Computed binding of a nanobody to peptide deformylase: fifteen rounds of changes

The target is peptide deformylase from a Parcubacteria group bacterium, an enzyme that removes the formyl group from the first methionine of new proteins. The binder is a nanobody of 121 residues, numbered here straight along the chain.

Target sequence: MKKILQKENSILRKVAQEVPIKEIGSAKIKKIIKEMTEALANEPEGVALAAPQIGYGLRLFIVAKHKLSQEENPLAGGEFLIFINPKILKTSQKKVFLKEGCLSLTGIYKEIWRKEKALIEAYDENGKKFRRGASGLLAEIIQHEVDHLNGILFIDKK
Starting nanobody sequence: QVQLQESGGGLVQPGGSLRLSCAASGRIYYILAMSWFRQAPGKEREFVATAGRSRGSTFYADSVQGRFTVSRDNAKNTVYLQMNSLKPEDTAVYYCAIKLLGVEGTPPAYWGQGTQVTVSS

A model of the two together, with the target as the first chain:
Amino acid sequence: MKKILQKENSILRKVAQEVPIKEIGSAKIKKIIKEMTEALANEPEGVALAAPQIGYGLRLFIVAKHKLSQEENPLAGGEFLIFINPKILKTSQKKVFLKEGCLSLTGIYKEIWRKEKALIEAYDENGKKFRRGASGLLAEIIQHEVDHLNGILFIDKK
Amino acid sequence: QVQLQESGGGLVQPGGSLRLSCAASGRIYYILAMSWFRQAPGKEREFVATAGRSRGSTFYADSVQGRFTVSRDNAKNTVYLQMNSLKPEDTAVYYCAIKLLGVEGTPPAYWGQGTQVTVSS
């Protein structure tokens, strides 16, 4: 099981590289996704994880789907949203002030501004391109995780 | 950005009842738990009751089981504590705490300022 790297690790400050489109769905990328899902599942309070956080400088993040709902019977813990080569296409003008933490900054929390809504484009684990509008926690996750891919940590935010 | 407002405390005779409420305001996405704690003079803060993620997920300290009922109104982001058959031992400042899900971890709980409950003749 891959260890979640902490803030001093230089990979968290680098700009991650795109996954070549031909490699999406390959055994290599599937293995990395599996390692990410296992690492995130080992974090009871973890909602999302970016590939650099387990040592891969790739533009890839995942989200635990069941954490996106307050429904009494959430989805089984094996379902994840996969975002490969994500691009935020637009965000709302309206911002919200939120308390954030990070699995790579254990014990550190900060209130920061995030855009209320975001539209993201990415590839799924099968190489299919998709677009998704988001608000609430998912919009916050999208911004947080894309920041990771650009070497930006939440503590850099105002 | 998240604020908690408790209300409903006061002075009551033994055997009486009170209903506490605590409204959460600000940016509320996903509430993991809404809980009540209390602290009597000279004692450590102790757990009283919690309302978890689903309506059926309530837990109580042994000392209040059967006398207190916790409930929540998700539309109002409010938790209630119905306290029946009150005893002098229930005298304390009662605190509301709320735990929210975060992006990559759960921040520490947010705490209210507390409301005094006094049970005496």

All structures and outcomes below are computer predictions, taken from a model's own scoring of the interface; nothing was measured.

The predicted site mixes greasy and charged surface. On the target, Val47, Val96, Leu98, Leu137 and Ile141 offer nonpolar contacts, Glu45, Glu100, Glu116 and Glu140 carry negative charge, and Lys67 and Lys99 carry positive charge. The binder's CDR3 did most of the work at the start. Its Glu104 bonded to target Gln53, His148 and Leu103, while Val103 lay against Glu100, Glu140, Ile141 and His144. From CDR1, binder Arg27 formed a salt bridge with target Glu116.

1. Against the target, the Y110G mutant was predicted to perform worse than the parent, which was kept. Tyr110 sits late in CDR3, where its ring lay against target Lys99. The model could not place Gly110 with any confidence. Glycine has no side chain to cover the lysine, which probably explains the loss.

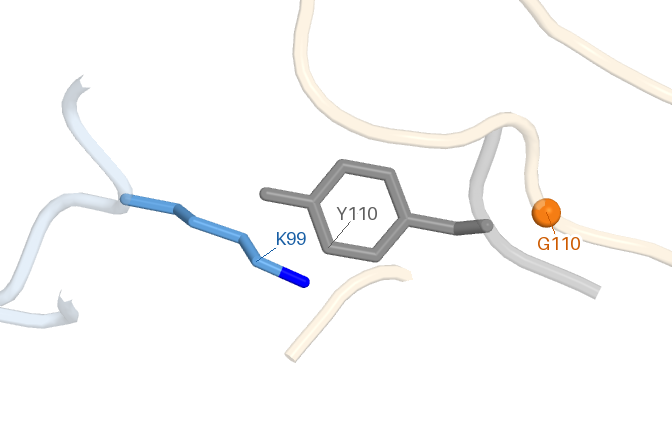
Close-up of Y110G with target Lys99; the old side chain is gray, the new one orange and the target's residues blue. Here and below, any dashes link polar atoms that lie close in one sampled model; only those that persist from model to model count as bonds in the text.

2. Carrying V103P, E104S and T106A, the binder is probably a much weaker one than the parent, so none of the three was carried forward. All sit in CDR3. In the parent, Val103 met Glu100, Glu140, Ile141 and His144, Glu104 bonded to Gln53, His148 and Leu103, and Thr106 touched Glu45. No reliable placement came back for the new residues. Serine is shorter than glutamate and uncharged, so losing the Glu104 bonds may be the main cost, but this mutant cannot separate the three changes.

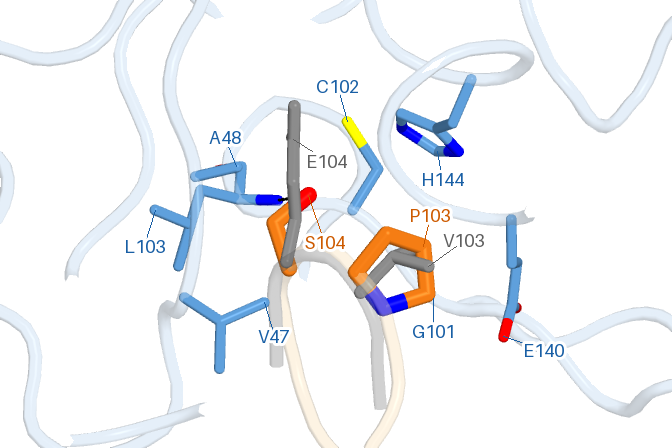
Close-up of E104S and V103P, with target Val47, Ala48, Gly101, Cys102, Leu103, Glu140 and His144.

3. I'd call V103P, on its own, a predicted winner for binding the target, and it became part of the parent. Pro103 kept every contact Val103 had made: the backbone pairing with target Ala48 and the packing on Glu100, Glu140, Ile141 and His144. Proline is compact and nonpolar, as valine is, which fits that result. Elsewhere, binder Ser54 gained a hydrogen bond to Glu72, Gly105 paired with the backbone of Glu45, and Pro107 reached Glu100. These additions may account for the gain.

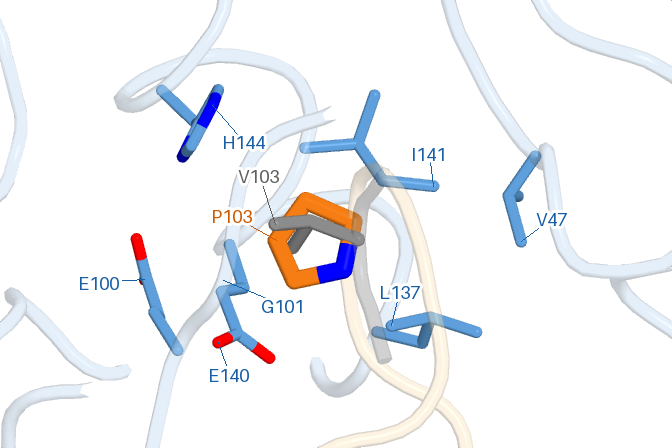
Close-up of V103P, with target Val47, Glu100, Gly101, Leu137, Glu140, Ile141 and His144.

4. Against the target, the Y30I, E104K mutant was predicted to perform far worse than the parent, which stayed in place. Tyr30, in CDR1, had lain over target Leu68, Ser69, Gln70 and Leu137; Glu104 still held Gln53, His148 and Leu103. Neither new side chain could be placed confidently. Lysine reverses the charge at 104, a likely problem for a network built around glutamate, though the pair leaves the blame unassigned.

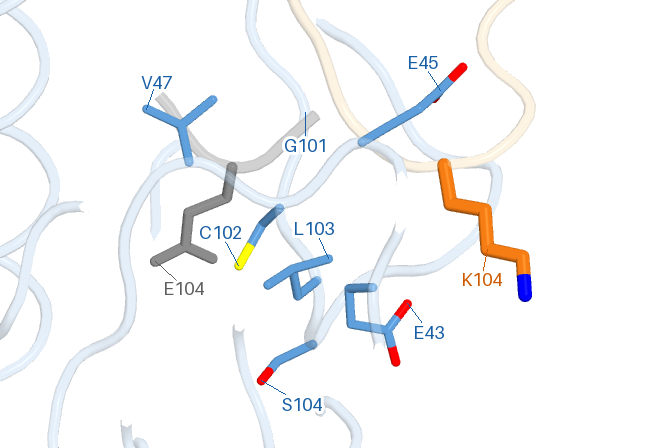
Close-up of E104K, laid onto the earlier design's pose, with target Glu43, Glu45, Val47, Gly101, Cys102, Leu103 and Ser104.

5. Carrying L101T and P107L, the binder is probably no different from the parent, and neither change was kept. Both residues are in CDR3. Leu101 had packed on target Val47, Lys67 and Leu137; the smaller, more polar Thr101 kept only Leu137. Leu107 held the same three neighbors as Pro107: Lys99, Glu100 and Tyr109. Binder Glu104 gained a backbone pairing with Val47, while Ser54, Pro103 and Gly105 each lost a hydrogen bond. Gains and losses may have roughly cancelled.

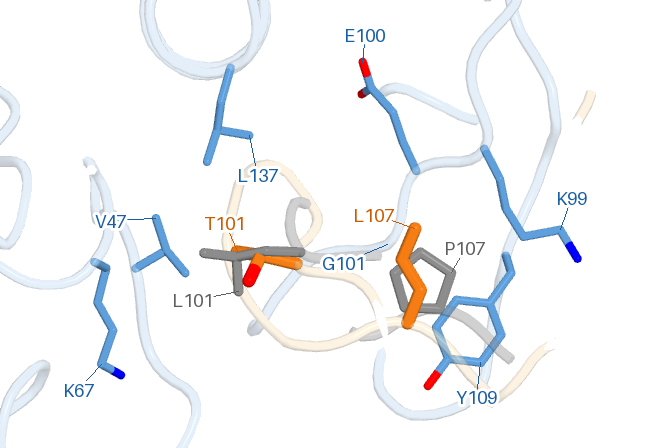
Close-up of P107L and L101T, with target Val47, Lys67, Lys99, Glu100, Gly101, Tyr109 and Leu137.

6. I'd call Y29W neutral for binding the target, as predicted, and the parent kept its tyrosine. Tyr29 sits in CDR1 against target Leu98, Gly136 and Leu137. Trp29 covered those and added Val96 and Glu140, as a larger aromatic ring might. Binder Tyr30 and Thr106, however, lost their contacts with Ser69 and Glu45. That trade could explain why the extra surface brought no predicted benefit.

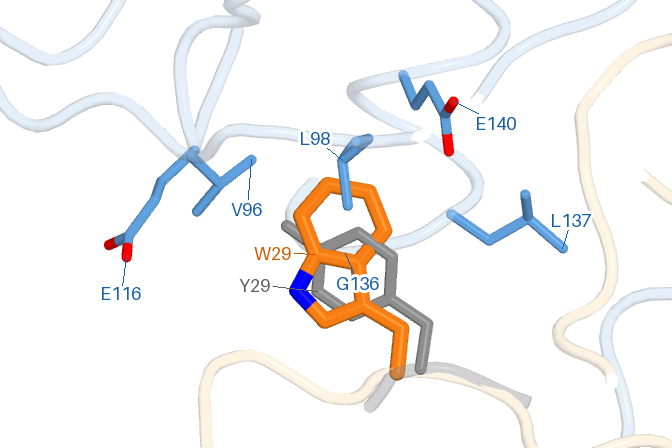
Close-up of Y29W, with target Val96, Leu98, Glu116, Gly136, Leu137 and Glu140.

7. Against the target, the G102M, P103Y mutant was predicted to perform far worse than the parent, so it was dropped. Gly102 had made only slight contact with target Val47 and Leu137, while Pro103 was surrounded by Glu100, Glu140, Ile141 and His144. The model gave no trustworthy position for either replacement. Both new side chains are much larger than the old ones, so crowding is a reasonable suspicion, but the two effects are not separated.

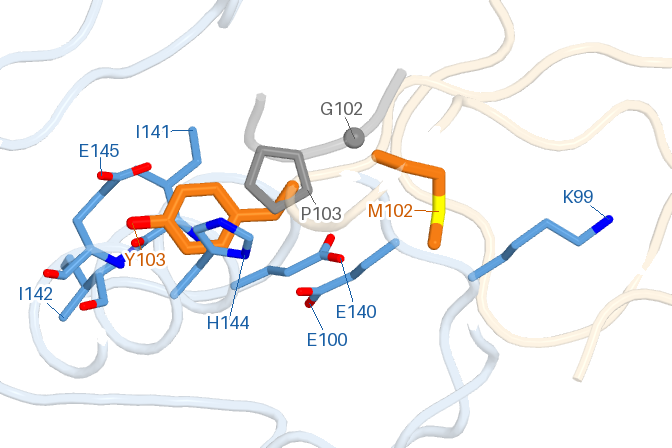
Close-up of P103Y and G102M, laid onto the earlier design's pose, with target Lys99, Glu100, Glu140, Ile141, Ile142, His144 and Glu145.

8. Carrying P103Y and P107R, the binder is probably far weaker than the parent, which remained unchanged. Pro103 had the neighbors just described, and Pro107 rested on target Lys99, Glu100 and Tyr109. Again the new residues had no dependable placement. P103Y is common to this mutant and the previous one, which points toward tyrosine's bulk at 103. Arg107 would also bring positive charge near Lys99, so its share stays open.

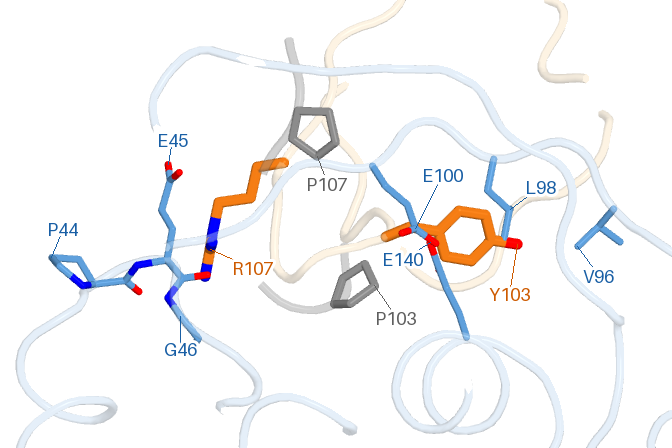
Close-up of P103Y and P107R, laid onto the earlier design's pose, with target Pro44, Glu45, Gly46, Val96, Leu98, Glu100 and Glu140.

9. I'd call S54R, G105A and Y110F together neutral for binding the target, by prediction, and the parent was left as it was. In CDR2, Arg54 replaced a hydrogen bond to target Glu72 with a salt bridge. In CDR3, Ala105 gave up the backbone pairing with Glu45 and touched Gly101, while Phe110 stayed on Lys99 but lost the hydrogen bond to its backbone. Phenylalanine keeps the ring without the hydroxyl, which suits that result. The added charge pair may have offset the lost bonds.

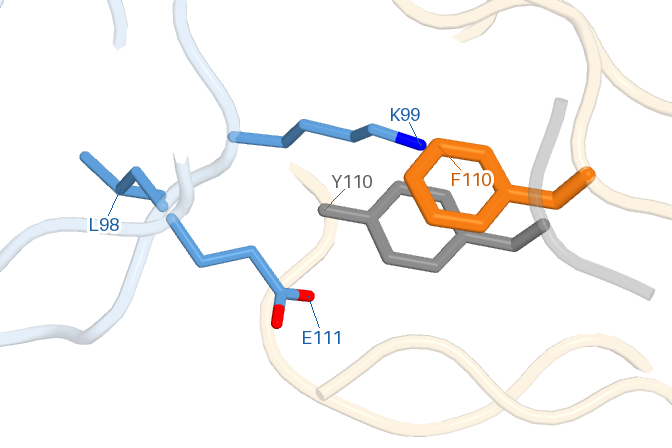
Close-up of Y110F, with target Leu98, Lys99 and Glu111.

10. Against the target, the S57R, P107L mutant was predicted to perform far better than the parent, and both changes were carried forward. Position 57, in CDR2, showed no lasting target contact before or after. Leu107 kept Pro107's contacts with Lys99, Glu100 and Tyr109. Binder Leu32 newly touched Glu45, and Glu104 paired with the backbone of Val47, though Pro103 lost its pairing with Ala48. These shifts do not readily explain so large a gain. An added positive charge near an acidic surface may help, but credit cannot be divided between the two.

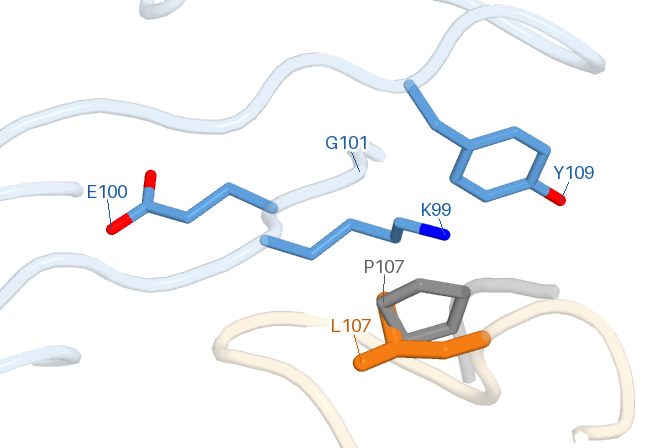
Close-up of P107L, with target Lys99, Glu100, Gly101 and Tyr109.

11. Carrying Y30I, L32I and Y110W, the binder is probably a stronger one than the parent, and all three changes were kept. In CDR1, Ile30 gave up target Lys67 and Gln70 but held Ser69 and gained Leu137; Ile32 only grazed Glu45, which Leu32 had packed against. In CDR3, Trp110 settled firmly on Lys99, where Tyr110 had made slight contact. Tryptophan's larger aromatic surface may have helped there, though the three changes were not tested apart.

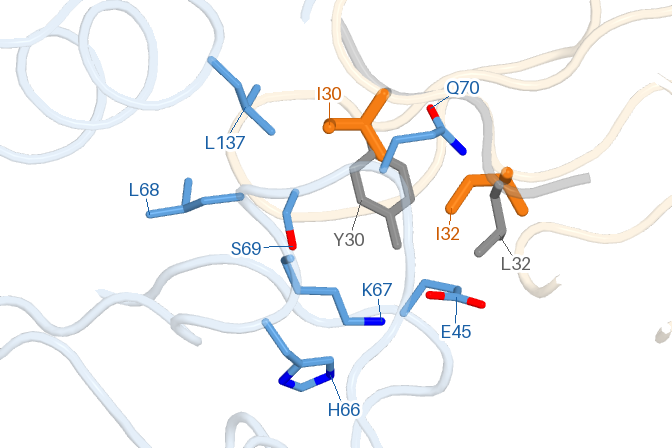
Close-up of Y30I and L32I, with target Glu45, His66, Lys67, Leu68, Ser69, Gln70 and Leu137.

12. I'd call I30Y a predicted loser for binding the target, and Ile30 stayed in the parent. This single change restored the original tyrosine. Tyr30 still packed on target Ser69 but lost Leu137. Nearby, binder Ile31 lost a backbone hydrogen bond to Gln70 and Arg53 lost its packing on Glu72, although Arg27 also moved away from the like charge of Lys94. Isoleucine's nonpolar side chain probably suits Leu137 better in this setting.

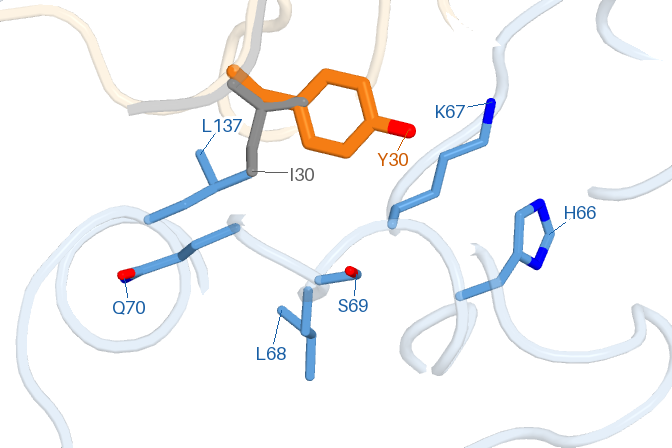
Close-up of I30Y, with target His66, Lys67, Leu68, Ser69, Gln70 and Leu137.

13. Against the target, the E104Y mutant was predicted to perform far worse than the parent, which was retained. Glu104 had bonded to target Gln53, His144, His148 and the backbone of Leu103, despite sitting near the like charge of Glu145. Tyr104 could not be positioned reliably. Tyrosine is bulkier and lacks the negative charge, so it probably cannot replace that network. Here no other change shares the blame.

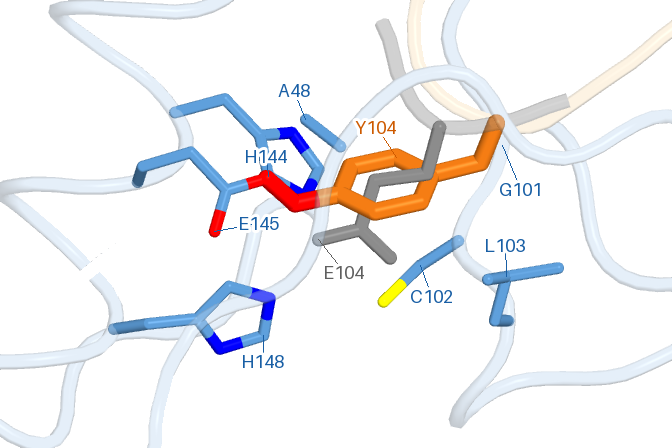
Close-up of E104Y, with target Ala48, Gly101, Cys102, Leu103, His144, Glu145 and His148.

14. Carrying R27L, Y29G and L107W, the binder is probably far weaker than the parent, and all three changes were discarded. Arg27 had made a salt bridge with target Glu116, Tyr29 had packed on Leu98, Gly136 and Leu137, and Leu107 had covered Lys99, Glu100 and Tyr109. The model placed none of the replacements confidently. Leucine cannot form the salt bridge and glycine offers no ring, so either could be costly; the role of Trp107 is unresolved.

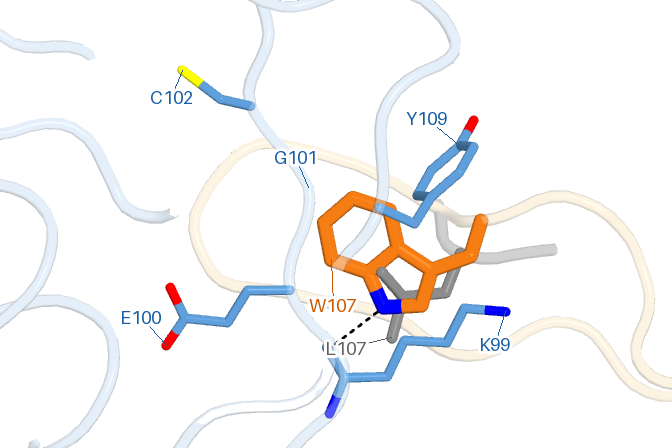
Close-up of L107W, with target Lys99, Glu100, Gly101, Cys102 and Tyr109.

15. I'd call G102S and L107G together a heavy predicted loser for binding the target, and the parent stood. Ser102 made only slight contacts with target Val47, Gly101 and Leu137. Gly107 lost Lys99 and Glu100 and just grazed Tyr109. Binder Leu101 also lost Lys67, while Ile32 gained Glu45 and Pro108 gained Lys99. Removing leucine's nonpolar side chain is a plausible cause, but G102S was never tested alone.

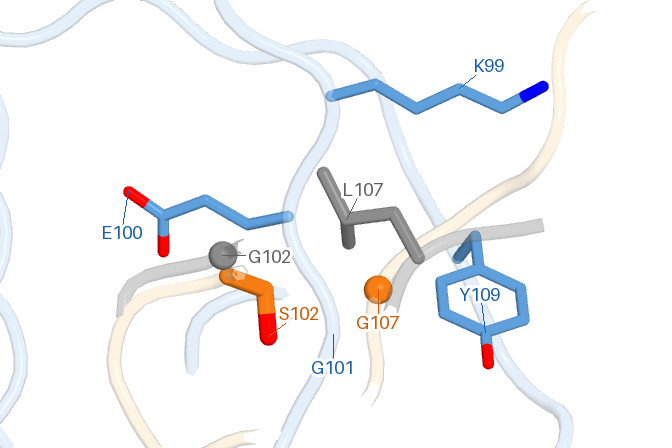
Close-up of L107G and G102S, with target Lys99, Glu100, Gly101 and Tyr109.

The best design overall was therefore the mutant from round 11, predicted to be far better than the start. It carries Y30I, L32I, S57R, V103P, P107L and Y110W.

Final nanobody sequence: QVQLQESGGGLVQPGGSLRLSCAASGRIYIIIAMSWFRQAPGKEREFVATAGRSRGRTFYADSVQGRFTVSRDNAKNTVYLQMNSLKPEDTAVYYCAIKLLGPEGTLPAWWGQGTQVTVSS

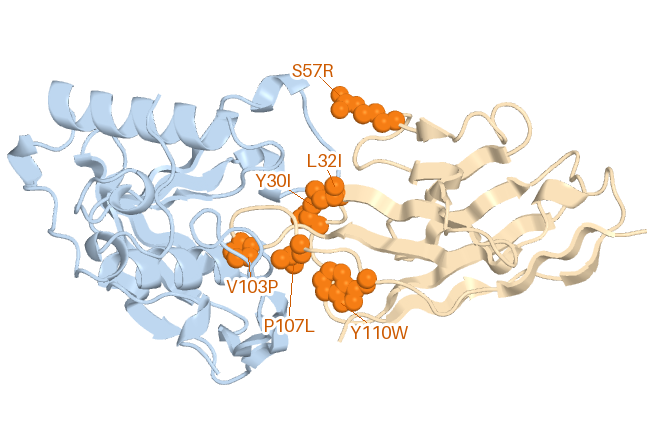
The whole final complex, with the target pale blue, the binder pale orange and the side chains that differ from the start shown as orange spheres.

What this target wants from a binder, as far as the predictions go, is a CDR3 anchored by Glu104. It reaches target Gln53, His144, His148 and Leu103, and serine, lysine and tyrosine all accompanied large losses there, tyrosine on its own. Beside it, position 103 favors a compact nonpolar residue: proline beat valine, while tyrosine fell far behind in two different pairs.

Position 110 favors an aromatic ring over target Lys99. Glycine alone was worse, phenylalanine was tolerated within a neutral trio, and tryptophan came with a winning one. Leucine at 107 looks useful against Lys99, Glu100 and Tyr109, but its evidence comes only from combinations.

In CDR1, isoleucine is favored over tyrosine at 30 in the later background. An aromatic residue at 29 and Arg27 facing Glu116 look worth keeping, though their removal was tested only together. In CDR2 of the final model, Arg53 and Arg57 pair with Glu72, and Arg55 with Glu71, so positive charge seems suited to that edge. The predictions advise against replacing Glu104, placing tyrosine at 103 or stripping the side chain from 110.